Biochemist: The target is a LytR/AlgR family response regulator transcription factor from Jiulongibacter sediminis.

Target sequence: MTTKSKNTLRFMKGKSEHRVKKEDIIRLEGKVNYTLVYTKNQSFLSSKTLKEYQYELNSSDFIRTHKSHIINRIHVISTDFQKGQGQVELRTGDKVDVSRRRLREVKRLLSPHRLTL

Starting nanobody, numbered sequentially: QVQLQESGGGLVQPGGSLRLSCAASGLTIDYYFVSWYRQAPGKERELVATTFGYEERIQYADSVKGRFTISRDNAKNTVSLQMNSLKPEDTAVYYCNLLLLVNNKLYEYWGQGTQVTVSS

Predicted complex (target, then binder):
């Protein structure tokens, strides 16, 4: 299957195909055997892993903050980087943890000079 | 009212086979992610296998790959787990799990479990 657009991803709900712009993806949450994908309009349940999505998204806007979380930085409204702890707040009001081992890199990627919008 | 009933467990010799079944009522399994989990005494519940609704992808735990096969029969509203080359380490209670996302809400159902014992 040829990719129609590098800016969209395909998700399934039952037999229905939904194409979603990467900019409309807010965050992804990984579980043992599935990934929840949160978008502006609706959420999707996917059999792909966060690692697979990180590869497929192929964009510096998508930041792995935790073994269980990828966020889209264009939807970040605030950050809280206290000693040994990190949290990111998204436009939806969701607060997403940043793991200790990823804190330095996430802080660098979300600095004021790198945030857009 | 949603109910999940596992069946097909029992006592089997090492190297033997069992076929577990999960029958659902009160819903149709077609769109659900359906998983088998197992829990041995004193251990955490662990994933065994998952089928992903209408997706062709199937996932197995490494410890059961090549020995277990998950399949679904939408006409009978059941999911099965064929377990071959059974080992004492496979001894556990096996649970059926259904998962579906509807209107941004995640719905999850568990069966009561069926005992599988692999022993001489």
């Amino acid at each position: 299957m040829t990719t129609k657009s590098k800016n969209t991803l395909r998700f399934m709900k039952g037999k229905s195909e939904h194409r979603v712009k990467k900019e409309d993806i807010i965050r992804l949450e990984g579980k043992v055997n599935y990934t929840l994908v949160y978008t502006k309009n609706q959420s999707f349940l996917s059999s792909k892993t966060l690692k697979e999505y990180q590869y497929e998204l192929n964009s510096s806007d998508f930041i792995r903050t935790h073994k269980s979380h990828i966020i889209n930085r264009i939807h970040v409204i605030s950050t809280d980087f206290q000693k040994g702890q990190g949290q990111v707040e998204l436009r939806t009001g969701d607060k997403v943890d940043v793991s200790r081992r990823r804190l330095r890199e996430v802080k660098r990627l979300l600095s004021p000079h790198r945030l857009t919008l | 009212q949603v109910q999940l009933q596992e069946s097909g467990g029992g006592l089997v010799q090492p190297g033997g086979s069992l076929r577990l079944s999960c029958a659902a009522s009160g819903l149709t399994i077609d769109y659900y992610f359906v998983s088998w989990y197992r829990q041995a005494p004193g251990k955490e519940r662990e994933l065994v296998a998952t089928t992903f609704g209408y997706e062709e992808r199937i996932q197995y735990a490494d410890s059961v790959k090549g020995r277990f096969t998950i399949s679904r029969d939408n006409a009978k509203n059941t999911v099965s787990l064929q377990m071959n080359s059974l080992k004492p380490e496979d001894t556990a209670v096996y649970y059926c799990n259904l998962l579906l996302l509807v209107n941004n809400k995640l719905y999850e159902y568990w069966g009561q479990g069926t005992q599988v014992t692999v022993s001489s």

Structural biologist: Every structure and every verdict on binding here comes from computation, not measurement.

Biochemist: The first trial changes the binder's Y to N at position 31, Y to S at 54 and N to L at 104. What happens?

Structural biologist: Computed binding goes down. Originally, binder Y31 and Y54 lie against target G14, Y54 also meets K15, and N104 hydrogen-bonds to the target's S43 backbone. Losing the rings or that bond could matter, but the variant cannot be placed reliably.

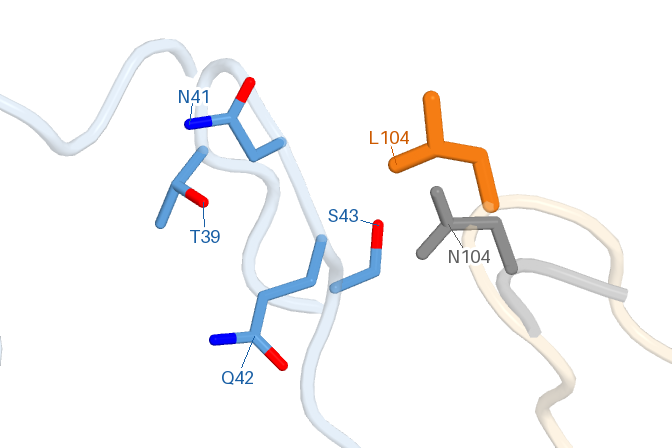
N to L at position 104 near target Q42 and S43, with the old side chain gray, the new orange and target residues blue. Throughout, dashed lines are the polar contacts of just the one model drawn; the text goes by what most predictions agree on, which may be fewer bonds.

Biochemist: What about Y to R at position 31, F to W at 33 and E to Y at 55?

Structural biologist: This is a much poorer predicted binder, with no dependable pose. In the starting design, our reference, F33 in CDR1 rests against target Y34, L45 and S46, and E55 in CDR2 hydrogen-bonds to target S47. Larger rings might crowd these sites, though no single substitution can be blamed.

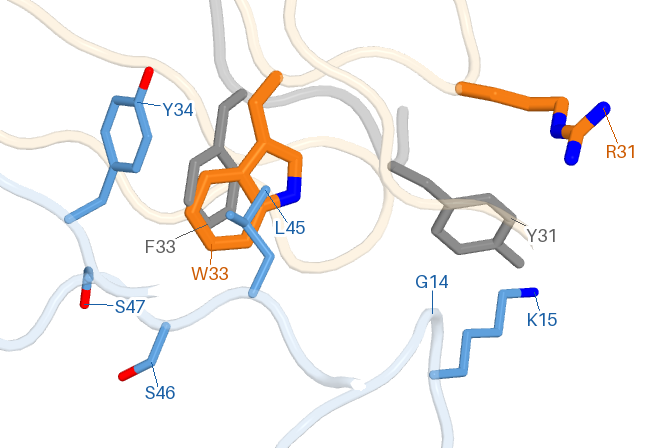
F to W at position 33 and Y to R at 31, with target G14, Y34 and L45.

Biochemist: And F to M at position 52, Y to E at 54 and L to R at 106?

Structural biologist: Computed binding falls sharply, and the placement is uncertain. The substitutions remove CDR2 rings, including F52 against target S47, and put a charge where L106 skims target Y34, L36 and L45, a largely nonpolar patch.

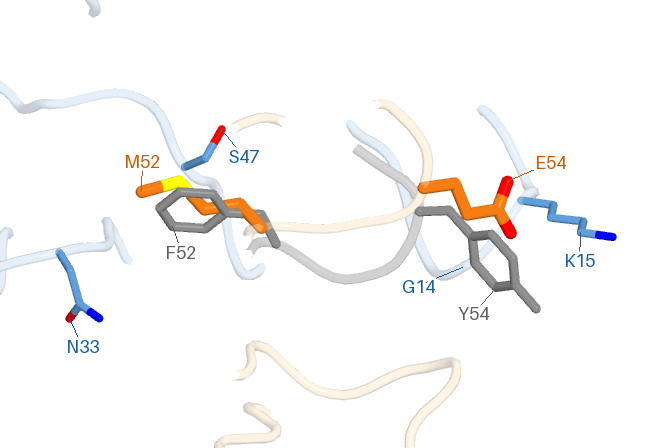
F to M at position 52 and Y to E at 54, laid onto the earlier pose, near target K15 and S47.

Biochemist: Suppose we take F to L at position 52 alone.

Structural biologist: That is expected to reduce affinity. Leucine stays hydrophobic but lacks the flat face that meets target S47. Shape may matter, although no trustworthy pose emerges to show it.

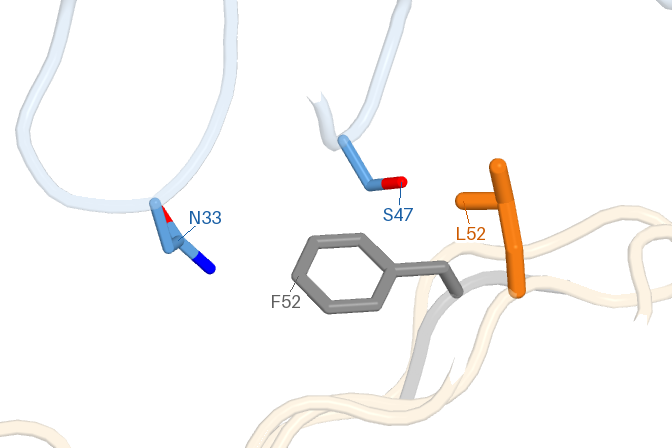
F to L at position 52, near target N33 and S47.

Biochemist: How about Y to S at position 54, with L to T at both 99 and 101?

Structural biologist: It is a far poorer predicted binder, without a settled pose. In the reference's CDR3, L99 contacts target Y34 and L45, while L101 covers L36, S43, F44 and L45. Small polar threonines probably suit that oily surface badly, but position 54 changes too.

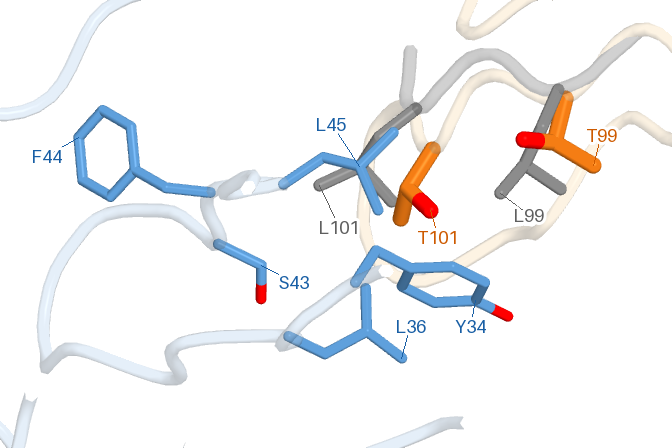
L to T at positions 99 and 101, laid onto the earlier pose, with target Y34, L36, F44 and L45.

Biochemist: Next is E to D at position 55 with L to V at 99.

Structural biologist: Computed binding goes up, making this the reference. D55 keeps the hydrogen bond to target S47, and V99 still meets Y34 and L45. Binder F52, N104 and L106 gain contacts with target N33, Q42 and Y34, respectively. Shorter side chains of similar chemistry may allow a closer fit, though their contributions are inseparable.

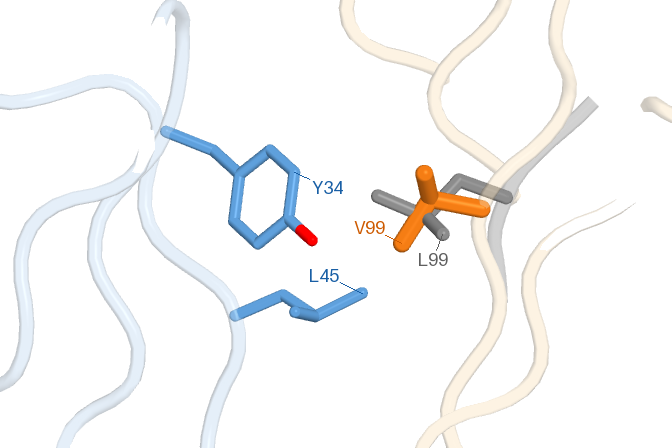
L to V at position 99, beside target Y34 and L45.

Biochemist: What does L to Q at position 100 do?

Structural biologist: It is expected to enhance affinity and is carried forward. Both residues only graze target L45, and binder N104 loses its contact with target Q42, so the contacts leave the gain unexplained.

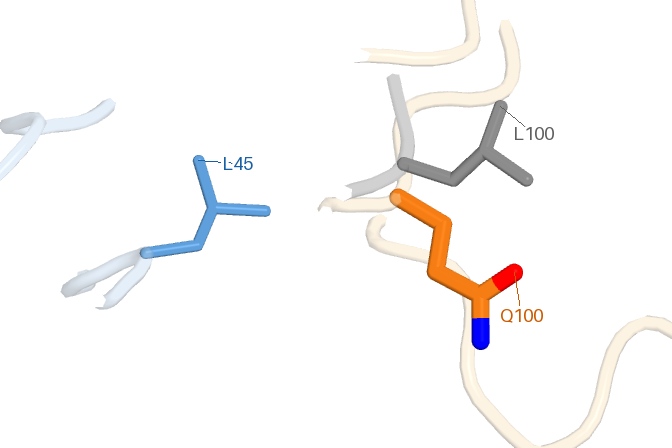
L to Q at position 100, near target L45.

Biochemist: And T to I at position 50?

Structural biologist: The variant is a poorer predicted binder, so threonine stays. Its hydroxyl hydrogen-bonds to target N33, whereas isoleucine merely leans against that residue. The target's amide apparently prefers a polar partner.

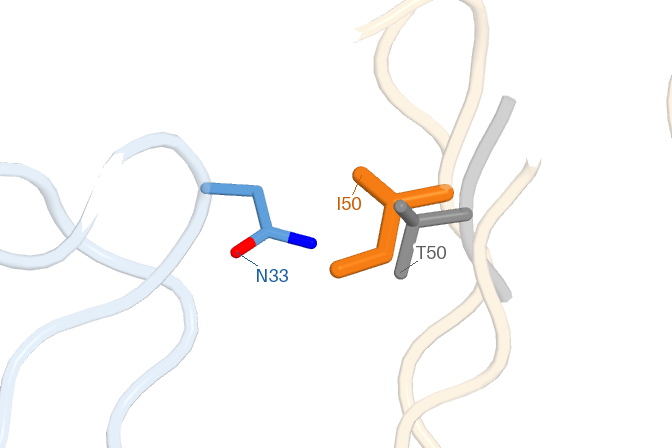
T to I at position 50, beside target N33.

Biochemist: What follows from D to E at position 30?

Structural biologist: Computed binding holds about level, and the reference stands. Aspartate has no consistent target contact. The longer glutamate just reaches target K15, while binder Y31 loses its contact with G14.

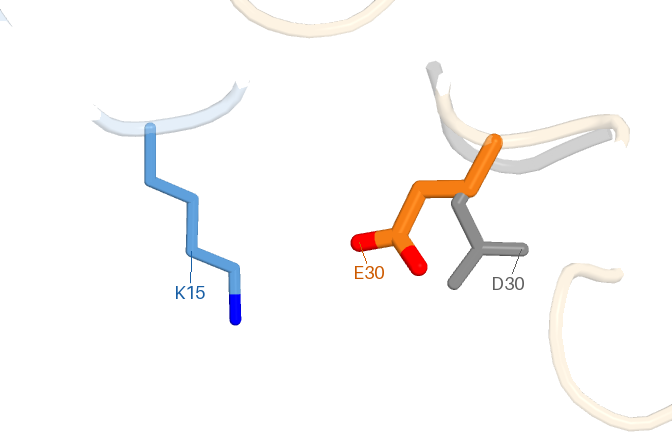
D to E at position 30, near target K15.

Biochemist: What about F to M at position 52 by itself?

Structural biologist: That is expected to reduce affinity greatly. Methionine still contacts target S47, so touching it is not enough. A flexible chain presumably fills the space less well than a rigid ring.

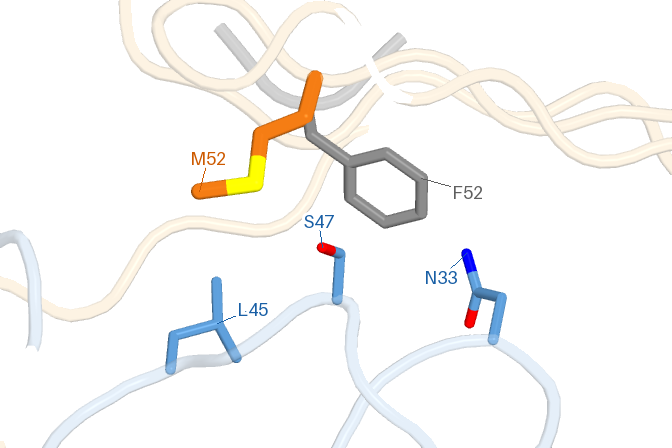
F to M at position 52, with target N33, L45 and S47.

Biochemist: Now take F to N at position 52, R to K at 57 and L to R at 101.

Structural biologist: Computed binding drops steeply, with no reliable pose. F52 and R57, both against target S47 in the reference, are replaced, and a charge takes over the leucine's site beside target L36 and F44. Several causes are plausible.

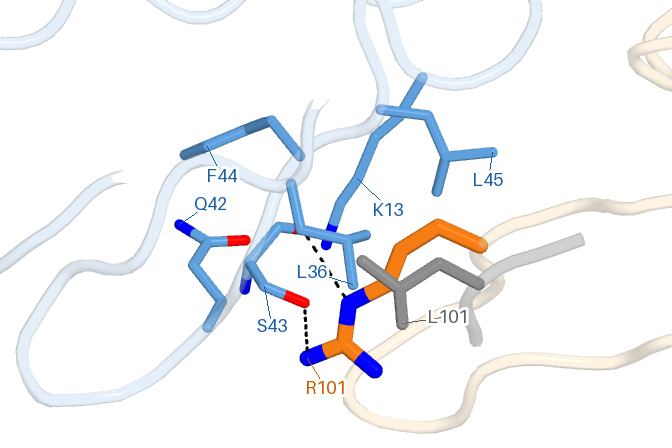
L to R at position 101, with target L36, F44 and L45.

Biochemist: And Q to S at position 59?

Structural biologist: Predicted affinity is essentially unchanged, so it is not adopted. This CDR2 glutamine only brushes target N33, and serine loses that contact, which seems dispensable.

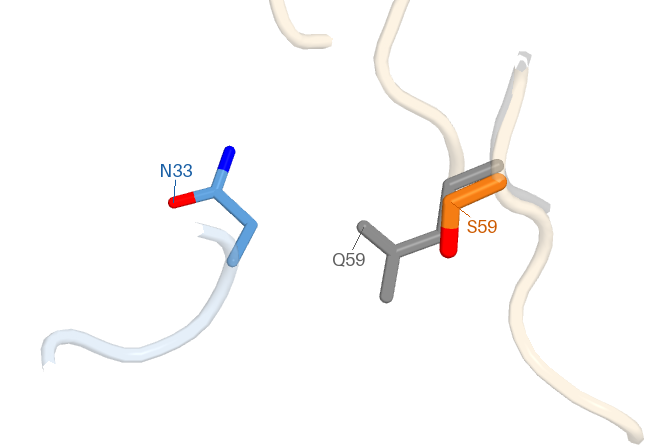
Q to S at position 59, near target N33.

Biochemist: How does F to L at position 52 fare on the current reference?

Structural biologist: It gives a much poorer predicted binder. Leucine is modelled against target S47, yet, like methionine, it cannot stand in for phenylalanine. I infer that the aromatic shape counts beyond hydrophobicity.

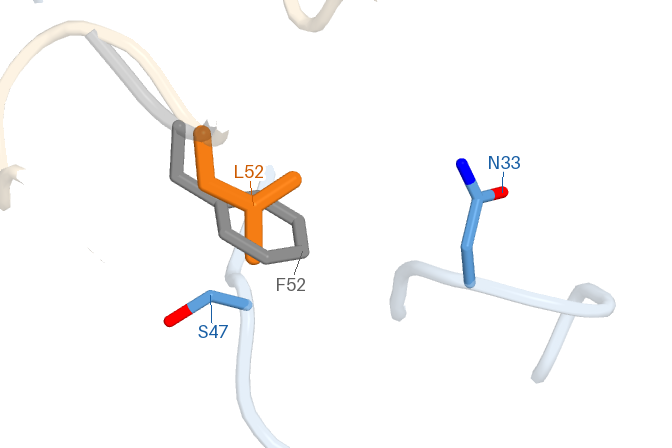
F to L at position 52, beside target N33 and S47.

Biochemist: What about Y to L at position 31?

Structural biologist: Computed binding hardly moves, and tyrosine is retained. Leucine makes only a glancing contact with target G14, where the ring sits snugly, suggesting that this contact contributes little.

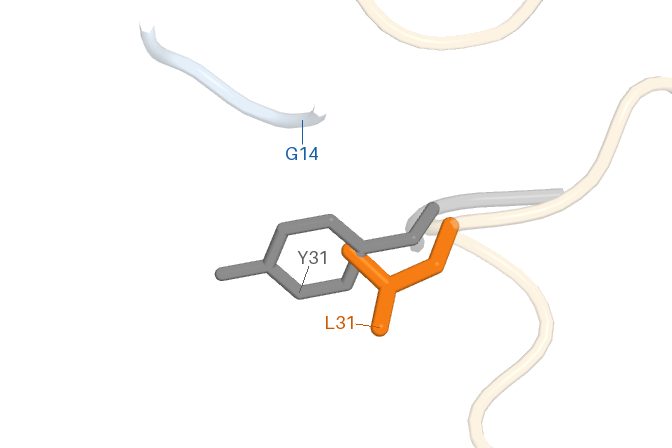
Y to L at position 31, near target G14.

Biochemist: And F to Y at position 33?

Structural biologist: It is a comparable predicted binder, leaving the reference in place. Tyrosine keeps the contacts with target Y34, L45 and S46 and hydrogen-bonds to the backbone of L45 and S46. Stripping water from the hydroxyl may cost what those bonds repay.

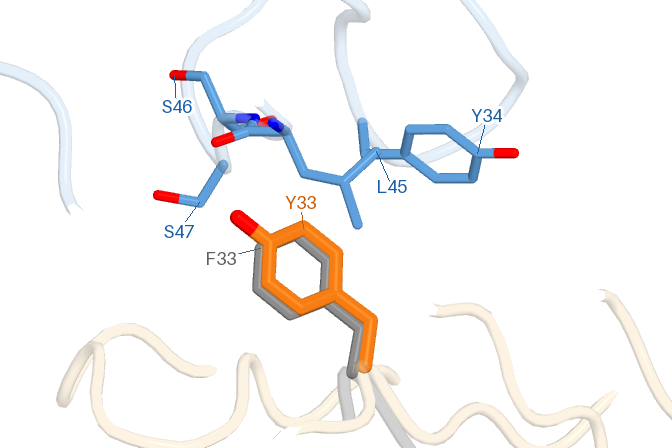
F to Y at position 33, with target Y34, L45 and S46.

Biochemist: What happens with Y to E at position 32?

Structural biologist: Computed binding goes up, and this becomes the reference. Neither residue contacts the target consistently, but nearby binder residues shift: Y31 gains target K15, F33 gains S47, and Y54 trades G14 for M12. The effect may be indirect, through loop positioning.

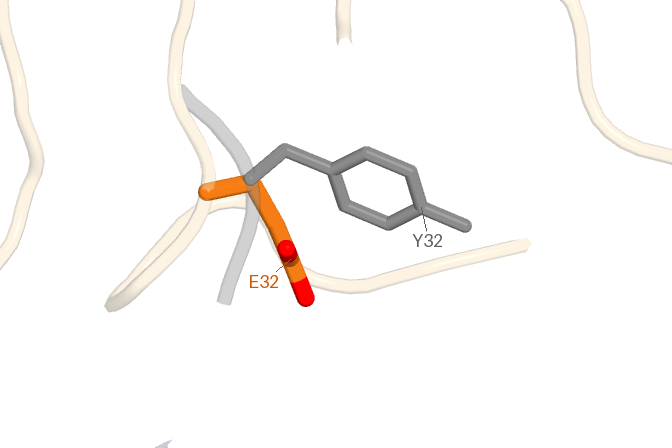
Y to E at position 32, with no target residue close enough to draw.

Biochemist: Consider F to S at position 33, Y to S at 54 and D to N at 55.

Structural biologist: Together they are expected to reduce affinity severely. N55 preserves the hydrogen bond to target S47, but S33 scarcely reaches L45, and S54 gives up the tyrosine's close contact with M12 and its bond to the L45 backbone. Binder L101 also loses target L36 and L45, although L106 picks up L36. Removing both rings probably leaves the surface underfilled.

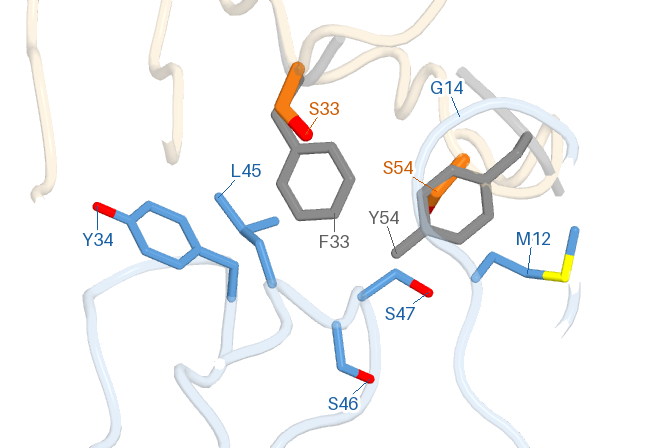
Y to S at position 54 and F to S at 33, with target M12, Y34 and L45.

Biochemist: And F to V at position 33, Y to F at 54 and R to Y at 57?

Structural biologist: This is a better predicted binder and the new reference. V33 only skirts target N33 and L45, but F54, unable to make the tyrosine's hydrogen bond, nestles against M12, L45 and S46, and binder F52 gains target Y34. Y57 stays against S47 without arginine's salt bridge to target E52. The CDR2 rings may compensate for the smaller residue at 33, but the credit cannot be divided.

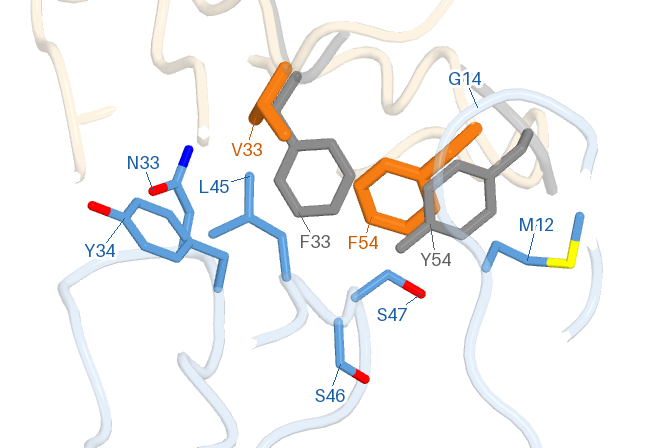
Y to F at position 54 and F to V at 33, with target M12, L45 and S46.

Biochemist: Which design is best overall?

Structural biologist: That one, a far better predicted binder than the start, with a confidently modelled interface. It carries E32, V33, F54, D55, Y57, V99 and Q100.

Final sequence: QVQLQESGGGLVQPGGSLRLSCAASGLTIDYEVVSWYRQAPGKERELVATTFGFDEYIQYADSVKGRFTISRDNAKNTVSLQMNSLKPEDTAVYYCNLVQLVNNKLYEYWGQGTQVTVSS

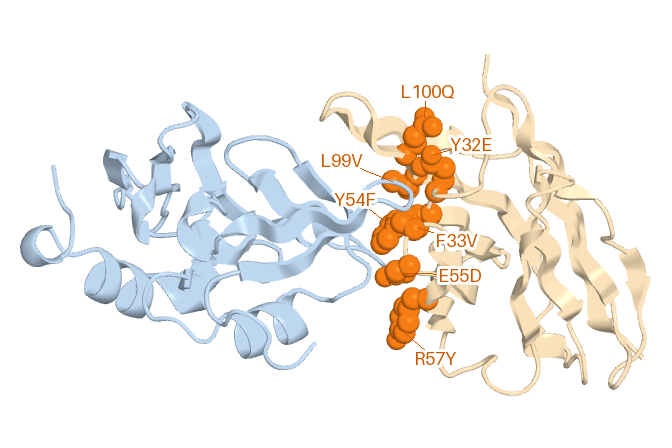
The final complex, target pale blue and binder pale orange, with side chains that differ from the start as orange spheres.

Biochemist: So what does this target want?

Structural biologist: The predictions favor phenylalanine at binder position 52, against target Y34 and S47, and a hydrogen-bonding threonine at 50, which joins S35 in engaging target N33. Less certainly, since the evidence comes from combined substitutions, they favor a ring at 54 near target M12 and L45, aspartate at 55 and tyrosine at 57 beside S47, and nonpolar V99 and L101 over the Y34, L36, F44 and L45 patch. Binder N104 bonds to the target's S43 backbone. E32 and Q100 help with little direct contact, while positions 30, 31 and 59 tolerate the single substitutions tried.

They argue against leucine or methionine at 52 and isoleucine at 50 and, tentatively, against polar or charged residues at 101 or shrinking both 33 and 54 to serine.